Fitting an antibody to the surface of PurS

The surface this antibody covered took in one face of a charged helix, the largely hydrophobic loop that follows it, and parts of a neighboring loop and strands. It belongs to PurS, a subunit of the purine biosynthesis enzyme phosphoribosylformylglycinamidine synthase, here from Armatimonadota. All structures and binding effects were evaluated computationally, and none was measured.

The target sequence: MARVKVTVTLKPALLDSQGKVVQSALTQLGYEGVDGVRIGKYVELTVPDSENIDAQVKEMCEKLLSNPVIEDYQFEVIR

The starting antibody Fv: VH: EVQLQESGPGLVKPSETLSLTCTVSGDPGSKFRLNWIRQPPGRALEWMGYINDLGFTGYSLSLRSRITISRDTSKNQYSLRLSSVTAADTAMYYCALLNLGDEIKDYWGQGTTVTVSS VL: DIVLTQSPSSLSASVGDRVTITCRASESVSYDGINLLHWFQQKPGKAPKLLIYLNSKLESGVPSRFSGSGSGTDFTLTISSLQPEDFATYYCQQTDRLSYTFGQGTKLEIK

The predicted pose of the binder on its target:
Amino acid sequence: MARVKVTVTLKPALLDSQGKVVQSALTQLGYEGVDGVRIGKYVELTVPDSENIDAQVKEMCEKLLSNPVIEDYQFEVIR
Amino acid sequence: EVQLQESGPGLVKPSETLSLTCTVSGDPGSKFRLNWIRQPPGRALEWMGYINDLGFTGYSLSLRSRITISRDTSKNQYSLRLSSVTAADTAMYYCALLNLGDEIKDYWGQGTTVTVSS
Amino acid sequence: DIVLTQSPSSLSASVGDRVTITCRASESVSYDGINLLHWFQQKPGKAPKLLIYLNSKLESGVPSRFSGSGSGTDFTLTISSLQPEDFATYYCQQTDRLSYTFGQGTKLEIK
């Protein structure tokens, strides 16, 4: 079995309103120079370890775990 | 620049398989979906399905049992096959590419007419 | 599949008029607060052309007289002052992650 960690964020050109709210709050708490806060989704799953694992995880992301029109994804496979 | 061109037979007999090719010139980039969209004469656009840059497909529910979209990445060509055609499949057929990179951009072929008739 | 219903099906108008076209979805086309609803223009004998994506964003090269508004299930395309080149058929499209669908179209004709 292999563990897969998936991160999904809005594409860079799209406004991340949750990130903007967090950035404003950090500035109000006195943290200066904070920029580019991005908020996303994190998914962990355990799958059978195989030669096809990268392709299978990409398929899961393209079909369900992300919306490729507005989101990017990254994943890491830990064996 | 990215350009798309549809090709294939303009006449297909009923019950046979409609087969079209979309040739993409230029670099479509990554994270794109190549769509097939048809339009019966004087009627609305109908989305048929897509194939993405990784080879995954999605099909409209009404066509799912009869449609196959495939690719030949070595030739930048994408194929549409629609089996068991009837007169209702007579339409203008377009391929269209949605670039999903840093901006959403559409590219369309000029379309090719397919008539289903004996 | 999500059904998109456009209203009106056809419309006659004069150059300079303000025109609105509606698109109603059978279920919400929002995904994480973003409306996956787009507008296309099609002139006779031509392929469609993207005008507006994600409800309100103008595609490059599209005149500012075009605008999109609405949310959830109810969307509107507005042309603030019609020009001769705007007489065409307009389609809304949704891009939910599993399927895409088009509205039935609205034909805009010269009066």

Antibody residues carry H: or L: for the heavy or light chain and are numbered sequentially along each chain, without a standard antibody scheme. Residues with no prefix belong to the target.

In the starting model, the heavy chain's CDR-H2 lay on the helix, with H:F56 against K58, E59 and E62. H:L100 in CDR-H3 rested on the loop residues P68 and V69. The light chain surrounded I70 with L:Y31, L:I34, L:L36 and L:L54, while L:D32 formed a salt bridge with K41. Each variant was built from, and compared with, the best design up to that point, called the parent sequence.

When it came to L:T95V, in CDR-L3, predicted binding to the target got better. The threonine had only grazed N67 and V69, whereas the valine settled against V69 and made a hydrogen bond to N67 through its backbone. Valine is about the size of threonine but has a methyl group in place of the hydroxyl, which probably suited this hydrophobic neighbor. The heavy chain shifted too, with H:T57 gaining a backbone hydrogen bond to K63 and H:N52 losing its bond to E62. This variant became the parent sequence.

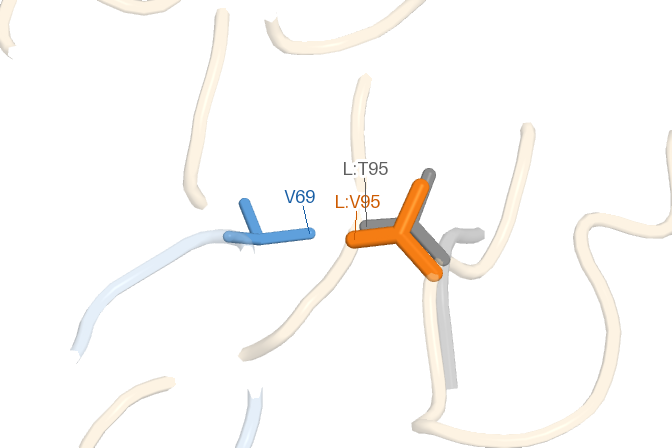
L:T95V beside V69, with the old side chain in gray, the new one in orange and target residues in blue. Dashes in these pictures mark polar contacts in a single prediction; the description keeps to bonds found in a majority of the models.

For modelled binding, the combination of L:D32T, L:L36A, L:R97I and L:L98W was very harmful. In the parent sequence, L:D32 had paired with K41, L:L36 had leaned on I70, and L:R97 had lain along L64, S66 and N67, hydrogen-bonding to the L64 backbone. L:L98 had only brushed K63. The variant could not be placed on the target reliably, so there were no new contacts to interpret. Giving up a salt bridge, a hydrogen bond donor and hydrophobic bulk at once may have been too much. The substitutions were discarded.

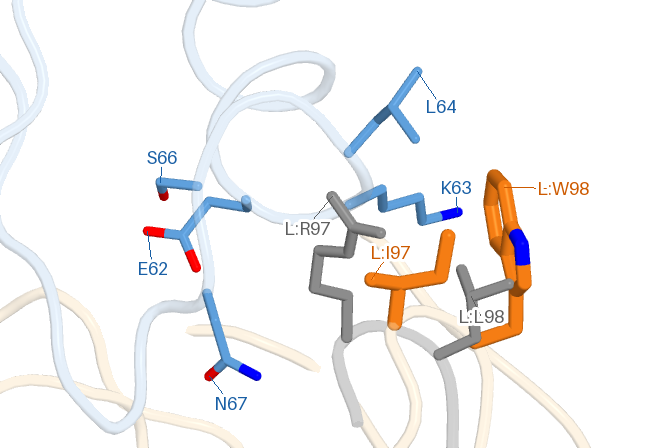
L:R97I and L:L98W laid onto the parent sequence's pose, near target residues E62 to N67.

If H:R33Q, L:L36V, L:K57V and L:R97K were introduced, binding was predicted to weaken. H:R33 had donated a hydrogen bond to the E62 backbone, but the shorter glutamine merely skimmed P68 and V69. Lysine at L:97 kept the arginine's charge and none of its contacts, suggesting that charge alone was not enough there. L:V36 still reached I70, and L:V57 lost a marginal contact with L14. New interactions with E62, including a salt bridge from H:K31, evidently did not compensate, and the parent sequence stayed.

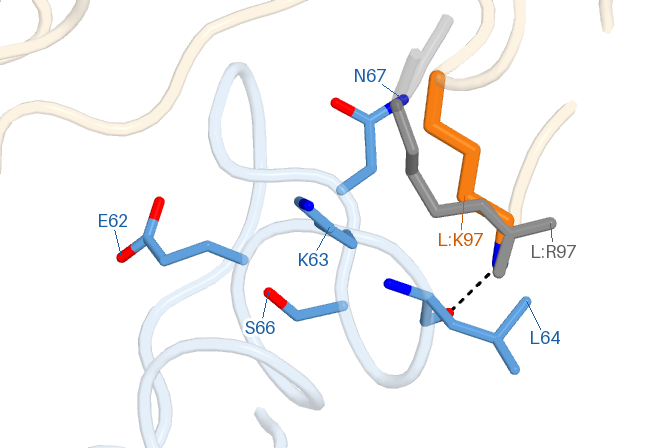
L:R97K beside the target stretch from E62 to N67.

When H:L54D, H:F56I, L:Y31Q and L:L98G were introduced, the modelled complex was tighter. In CDR-H2, H:L54 had simply rested against K58, while the aspartate formed a salt bridge with it. Isoleucine at H:56 spanned K58, E59 and E62, where the parent's phenylalanine had lain only on E59. These long charged side chains have nonpolar stems, so a helix like this can accept both a countercharge and an aliphatic partner.

In the light chain, glutamine at L:31 kept the tyrosine's hydrogen bond to E71 but gave up the one to K41, along with the ring's packing against N67, I70 and E71. L:G98 removed a faint contact with K63. No single substitution could be credited, and all four were carried forward.

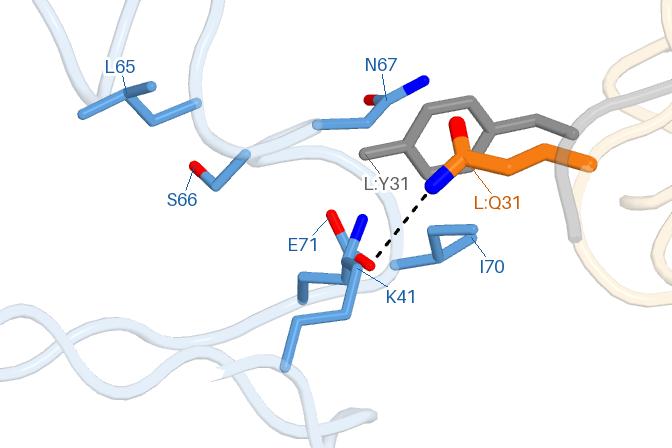
L:Y31Q among K41, N67, I70 and E71.

Given H:G58S and L:G33N, the antibody was expected to bind the target better. Neither glycine had made a lasting contact. The asparagine, in CDR-L1, reached out to hydrogen-bond with S17, a natural match between small polar groups. The serine did not engage the target, although nearby H:Y50 now lay against E62 and hydrogen-bonded to it, and H:N52 fitted more closely against the same glutamate. Replacing glycines may also have steadied the loops. Both substitutions joined the parent sequence.

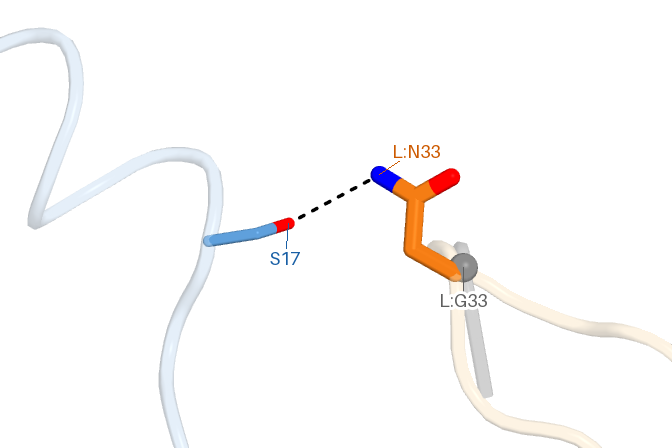
L:G33N next to S17.

H:Y50T likely disfavored complex formation, according to the prediction. The tyrosine had offered E62 both a ring to lie against and a hydroxyl to bond with. Threonine also has a hydroxyl, but it was apparently too short to deliver it, and the contact vanished. H:N52 lost its packing against E62 as well, and H:D102 ended up near the similarly charged D72. As a lone substitution, this gave direct evidence for the tyrosine, which was retained.

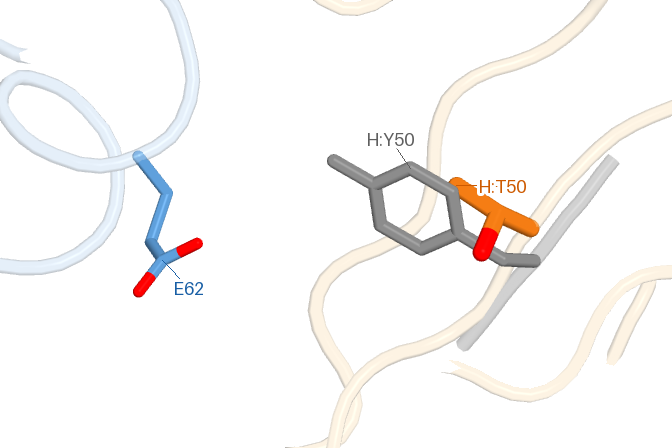
H:Y50T and the target's E62.

When it came to L:L36R with L:K57Y, predicted binding got worse. The arginine still touched I70, as the leucine had, and the tyrosine made fuller contact with L14 than the lysine. L:L54 and L:R97 also gained contacts, while H:N52 again loosened against E62, so the contacts did not clearly explain the result. One possibility is that a charged group was costly so close to the hydrophobic I70. Neither substitution was kept.

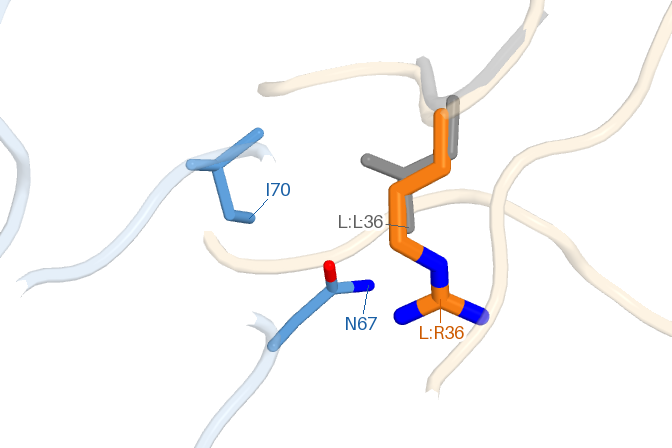
L:L36R near N67 and I70.

For computed binding, the set H:K31G, H:D102M, L:Q31M and L:I34V was very harmful. The heavy chain lost the salt bridges from H:K31 to D72 and from H:D102 to K11, and the new H:M102 only grazed A13. Methionine at L:31 lay against N67, I70 and E71 but could not replace the glutamine's hydrogen bond to E71. Valine at L:34, one carbon smaller than isoleucine, held on to I70 while losing L10 and L14. Polar pairing and hydrophobic coverage thus shrank together, and the parent sequence was unchanged.

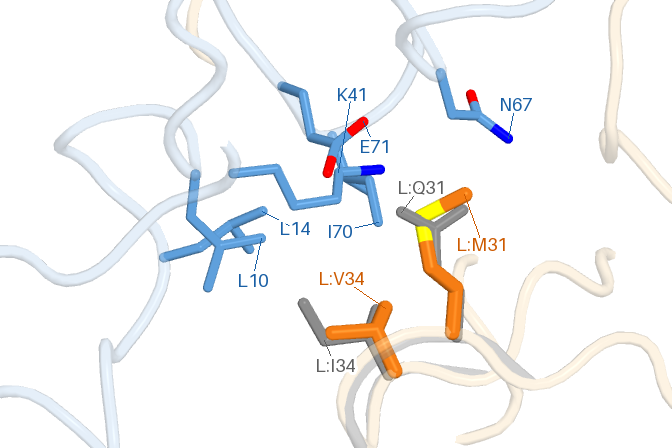
L:Q31M and L:I34V with L10, L14, N67, I70 and E71.

If L:S30I, L:E59Q, L:G98L and L:Y100L were introduced, binding was predicted to improve. Positions L:30 and L:59 had no stable contact before or after. The restored leucine at L:98 lay against K63, which glycine could not do. Replacing L:Y100 with leucine removed its contact with V69, but L:L36 now met that valine, and the heavy chain's H:L100 gained contact with P68 and a backbone hydrogen bond to K11. The smaller side chain may have let its neighbors settle around the target loop, though no variant tested that alone. Despite some losses, including the salt bridge from H:D102 to K11, this became the parent sequence.

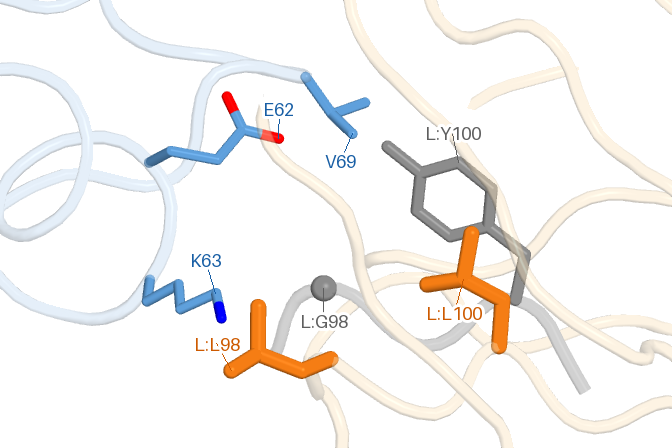
L:G98L and L:Y100L near E62, K63 and V69.

When H:L100F and L:Q31Y were introduced, the modelled complex was much weaker. The phenylalanine kept the backbone bond to K11 and the contact with V69, but lay against K11 instead of P68. The tyrosine looked attractive locally, hydrogen-bonding to K41, E71 and the N67 backbone, and L:D32 regained its salt bridge with K41. However, L:I34 lost L14 and L:L36 lost V69. The larger rings may have disturbed the hydrophobic fit around them. The variant was dropped.

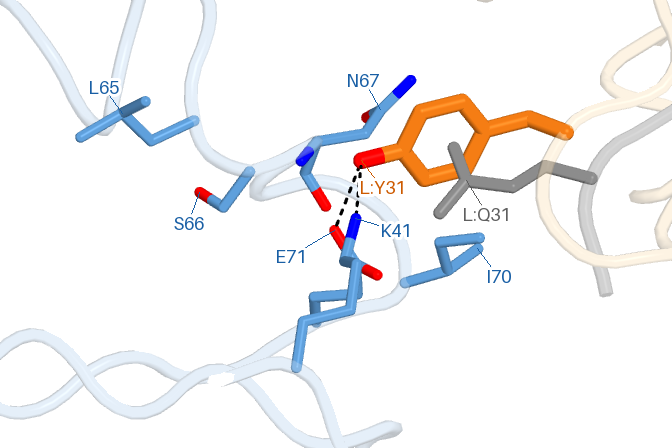
L:Q31Y with K41, N67, I70 and E71.

Given H:I56F, L:Q31Y, L:L36V and L:V95L, the antibody was expected to bind far worse. These changed the residues covering the helix at K58, E59 and E62, the hydrogen bond partner of E71, and the aliphatic side chains against V69 and I70. No trustworthy arrangement of the complex emerged, so the loss could not be traced to particular contacts. The parent sequence remained in place.

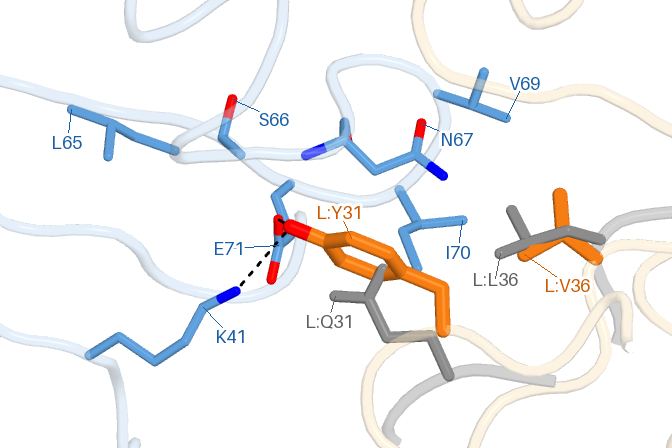
L:Q31Y and L:L36V near K41, N67, V69, I70 and E71.

Together, H:N52G, L:D32E, L:I34V and L:V95I strongly disfavored complex formation in the prediction. Glycine removed the asparagine's hold on E62, and H:R33 and H:Y50 lost their interactions with that glutamate too, although H:K31 paired with it. L:D32 had rested on L10, whereas the longer glutamate formed a salt bridge with K41 and remained near the negative E71. L:V34 again fell short of L10 and L14, and L:I95 kept V69 but lost the backbone bond to N67. The new salt bridges apparently could not offset these losses, and nothing was carried forward.

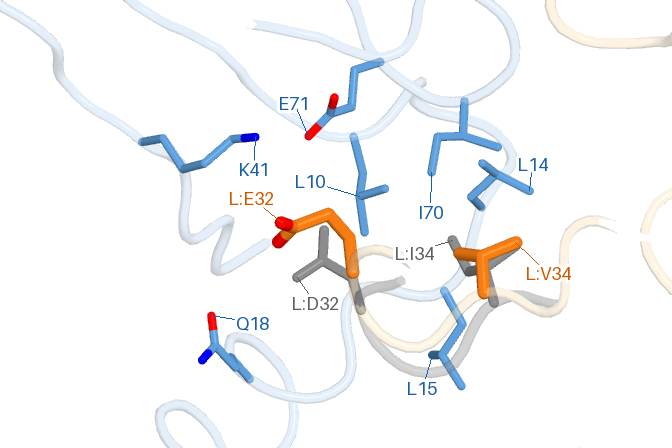
L:D32E and L:I34V with L10, L14, K41, I70 and E71.

When it came to L:Q31Y with L:L36V, predicted binding got much worse. The tyrosine again added hydrogen bonds to K41 and the N67 backbone, while the valine reached I70 but no longer V69. L:I34 lost L14, and H:L100 lost both P68 and its bond to K11. Every variant that restored this tyrosine had fared badly despite the contacts it could make, which casts suspicion on it, although it was never tested alone. The parent sequence kept its glutamine and leucine.

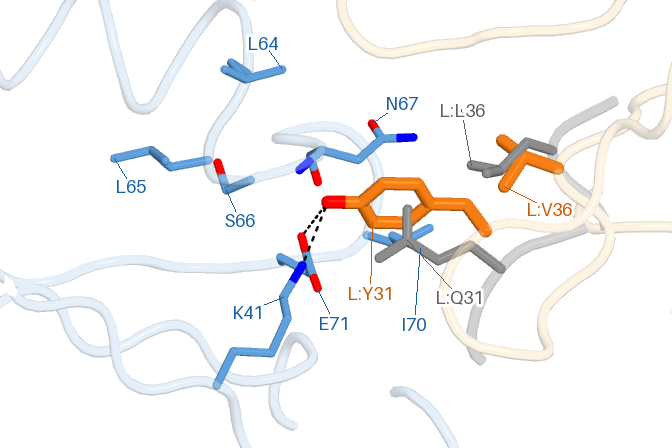
L:Q31Y and L:L36V beside K41, N67, I70 and E71.

For modelled binding, the combination of H:D54W, H:T57H, L:L54W and L:V95Q was very harmful. The original residues had supplied the salt bridge to K58, a backbone bond to K63, and nonpolar contacts with I70 and V69. The variant's position on the target was too uncertain to read. Bulky tryptophans and a polar group beside V69 were plausible liabilities, but their effects could not be separated. The variant was set aside.

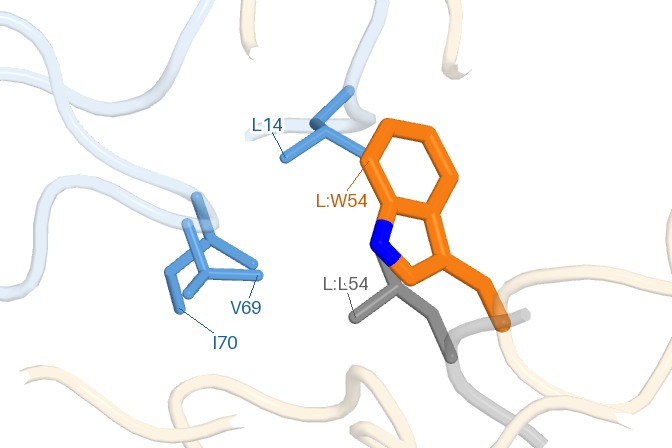
L:L54W near L14, V69 and I70.

If H:D54L and L:V95T were introduced, both returning to starting residues, binding was predicted to weaken greatly. The leucine lay against K58 and E62 but could not form the salt bridge, and H:R33 and H:Y50 both lost their grip on E62. The threonine kept the backbone bond to N67 yet lost V69, suggesting that nonpolar contact was an important part of valine's earlier advantage. Neither reversion was kept.

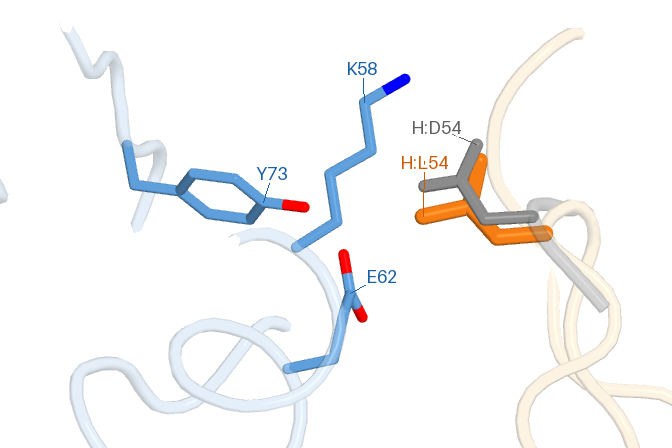
H:D54L with K58, E62 and Y73.

The best design overall was therefore the one produced by L:S30I, L:E59Q, L:G98L and L:Y100L, which also inherited L:T95V, H:L54D, H:F56I, L:Y31Q, H:G58S and L:G33N. Its predicted binding was far better than that of the starting antibody, and its interface was modelled with confidence.

The final sequence: VH: EVQLQESGPGLVKPSETLSLTCTVSGDPGSKFRLNWIRQPPGRALEWMGYINDDGITSYSLSLRSRITISRDTSKNQYSLRLSSVTAADTAMYYCALLNLGDEIKDYWGQGTTVTVSS VL: DIVLTQSPSSLSASVGDRVTITCRASESVIQDNINLLHWFQQKPGKAPKLLIYLNSKLQSGVPSRFSGSGSGTDFTLTISSLQPEDFATYYCQQVDRLSLTFGQGTKLEIK

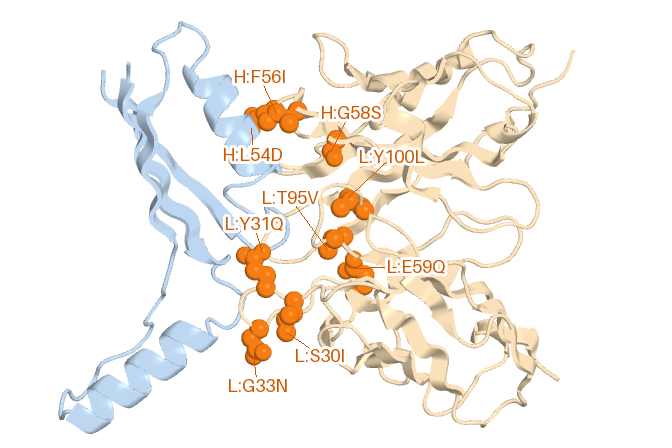
The whole final complex, with the target in pale blue, the antibody in pale orange and side chains that differ from the start as orange spheres.

On the target's helix, the predictions favored surrounding E62 with a salt bridge from H:R33 and hydrogen bonds from H:Y50 and H:N52. They also favored an acidic residue at H:54 facing K58, with aliphatic side chains at H:56 and L:98 lying along the helix. On the hydrophobic patch of P68, V69, I70, L10 and L14, they favored closely fitted aliphatic residues: valine at L:95, isoleucine at L:34, and leucine at L:36, L:54 and H:100. At the patch's edge, glutamine at L:31 was the preferred partner for E71.

The evidence was most direct for L:V95 and H:Y50, since the other positions changed only in groups. With that caution, the predictions argued against stripping E62 of its partners, shortening L:I34 or L:L36, and putting charges or large rings in place of the aliphatic residues around V69 and I70. They also gave little reason to pursue K41, since extra bonds to it never rescued a variant that had lost hydrophobic contact nearby.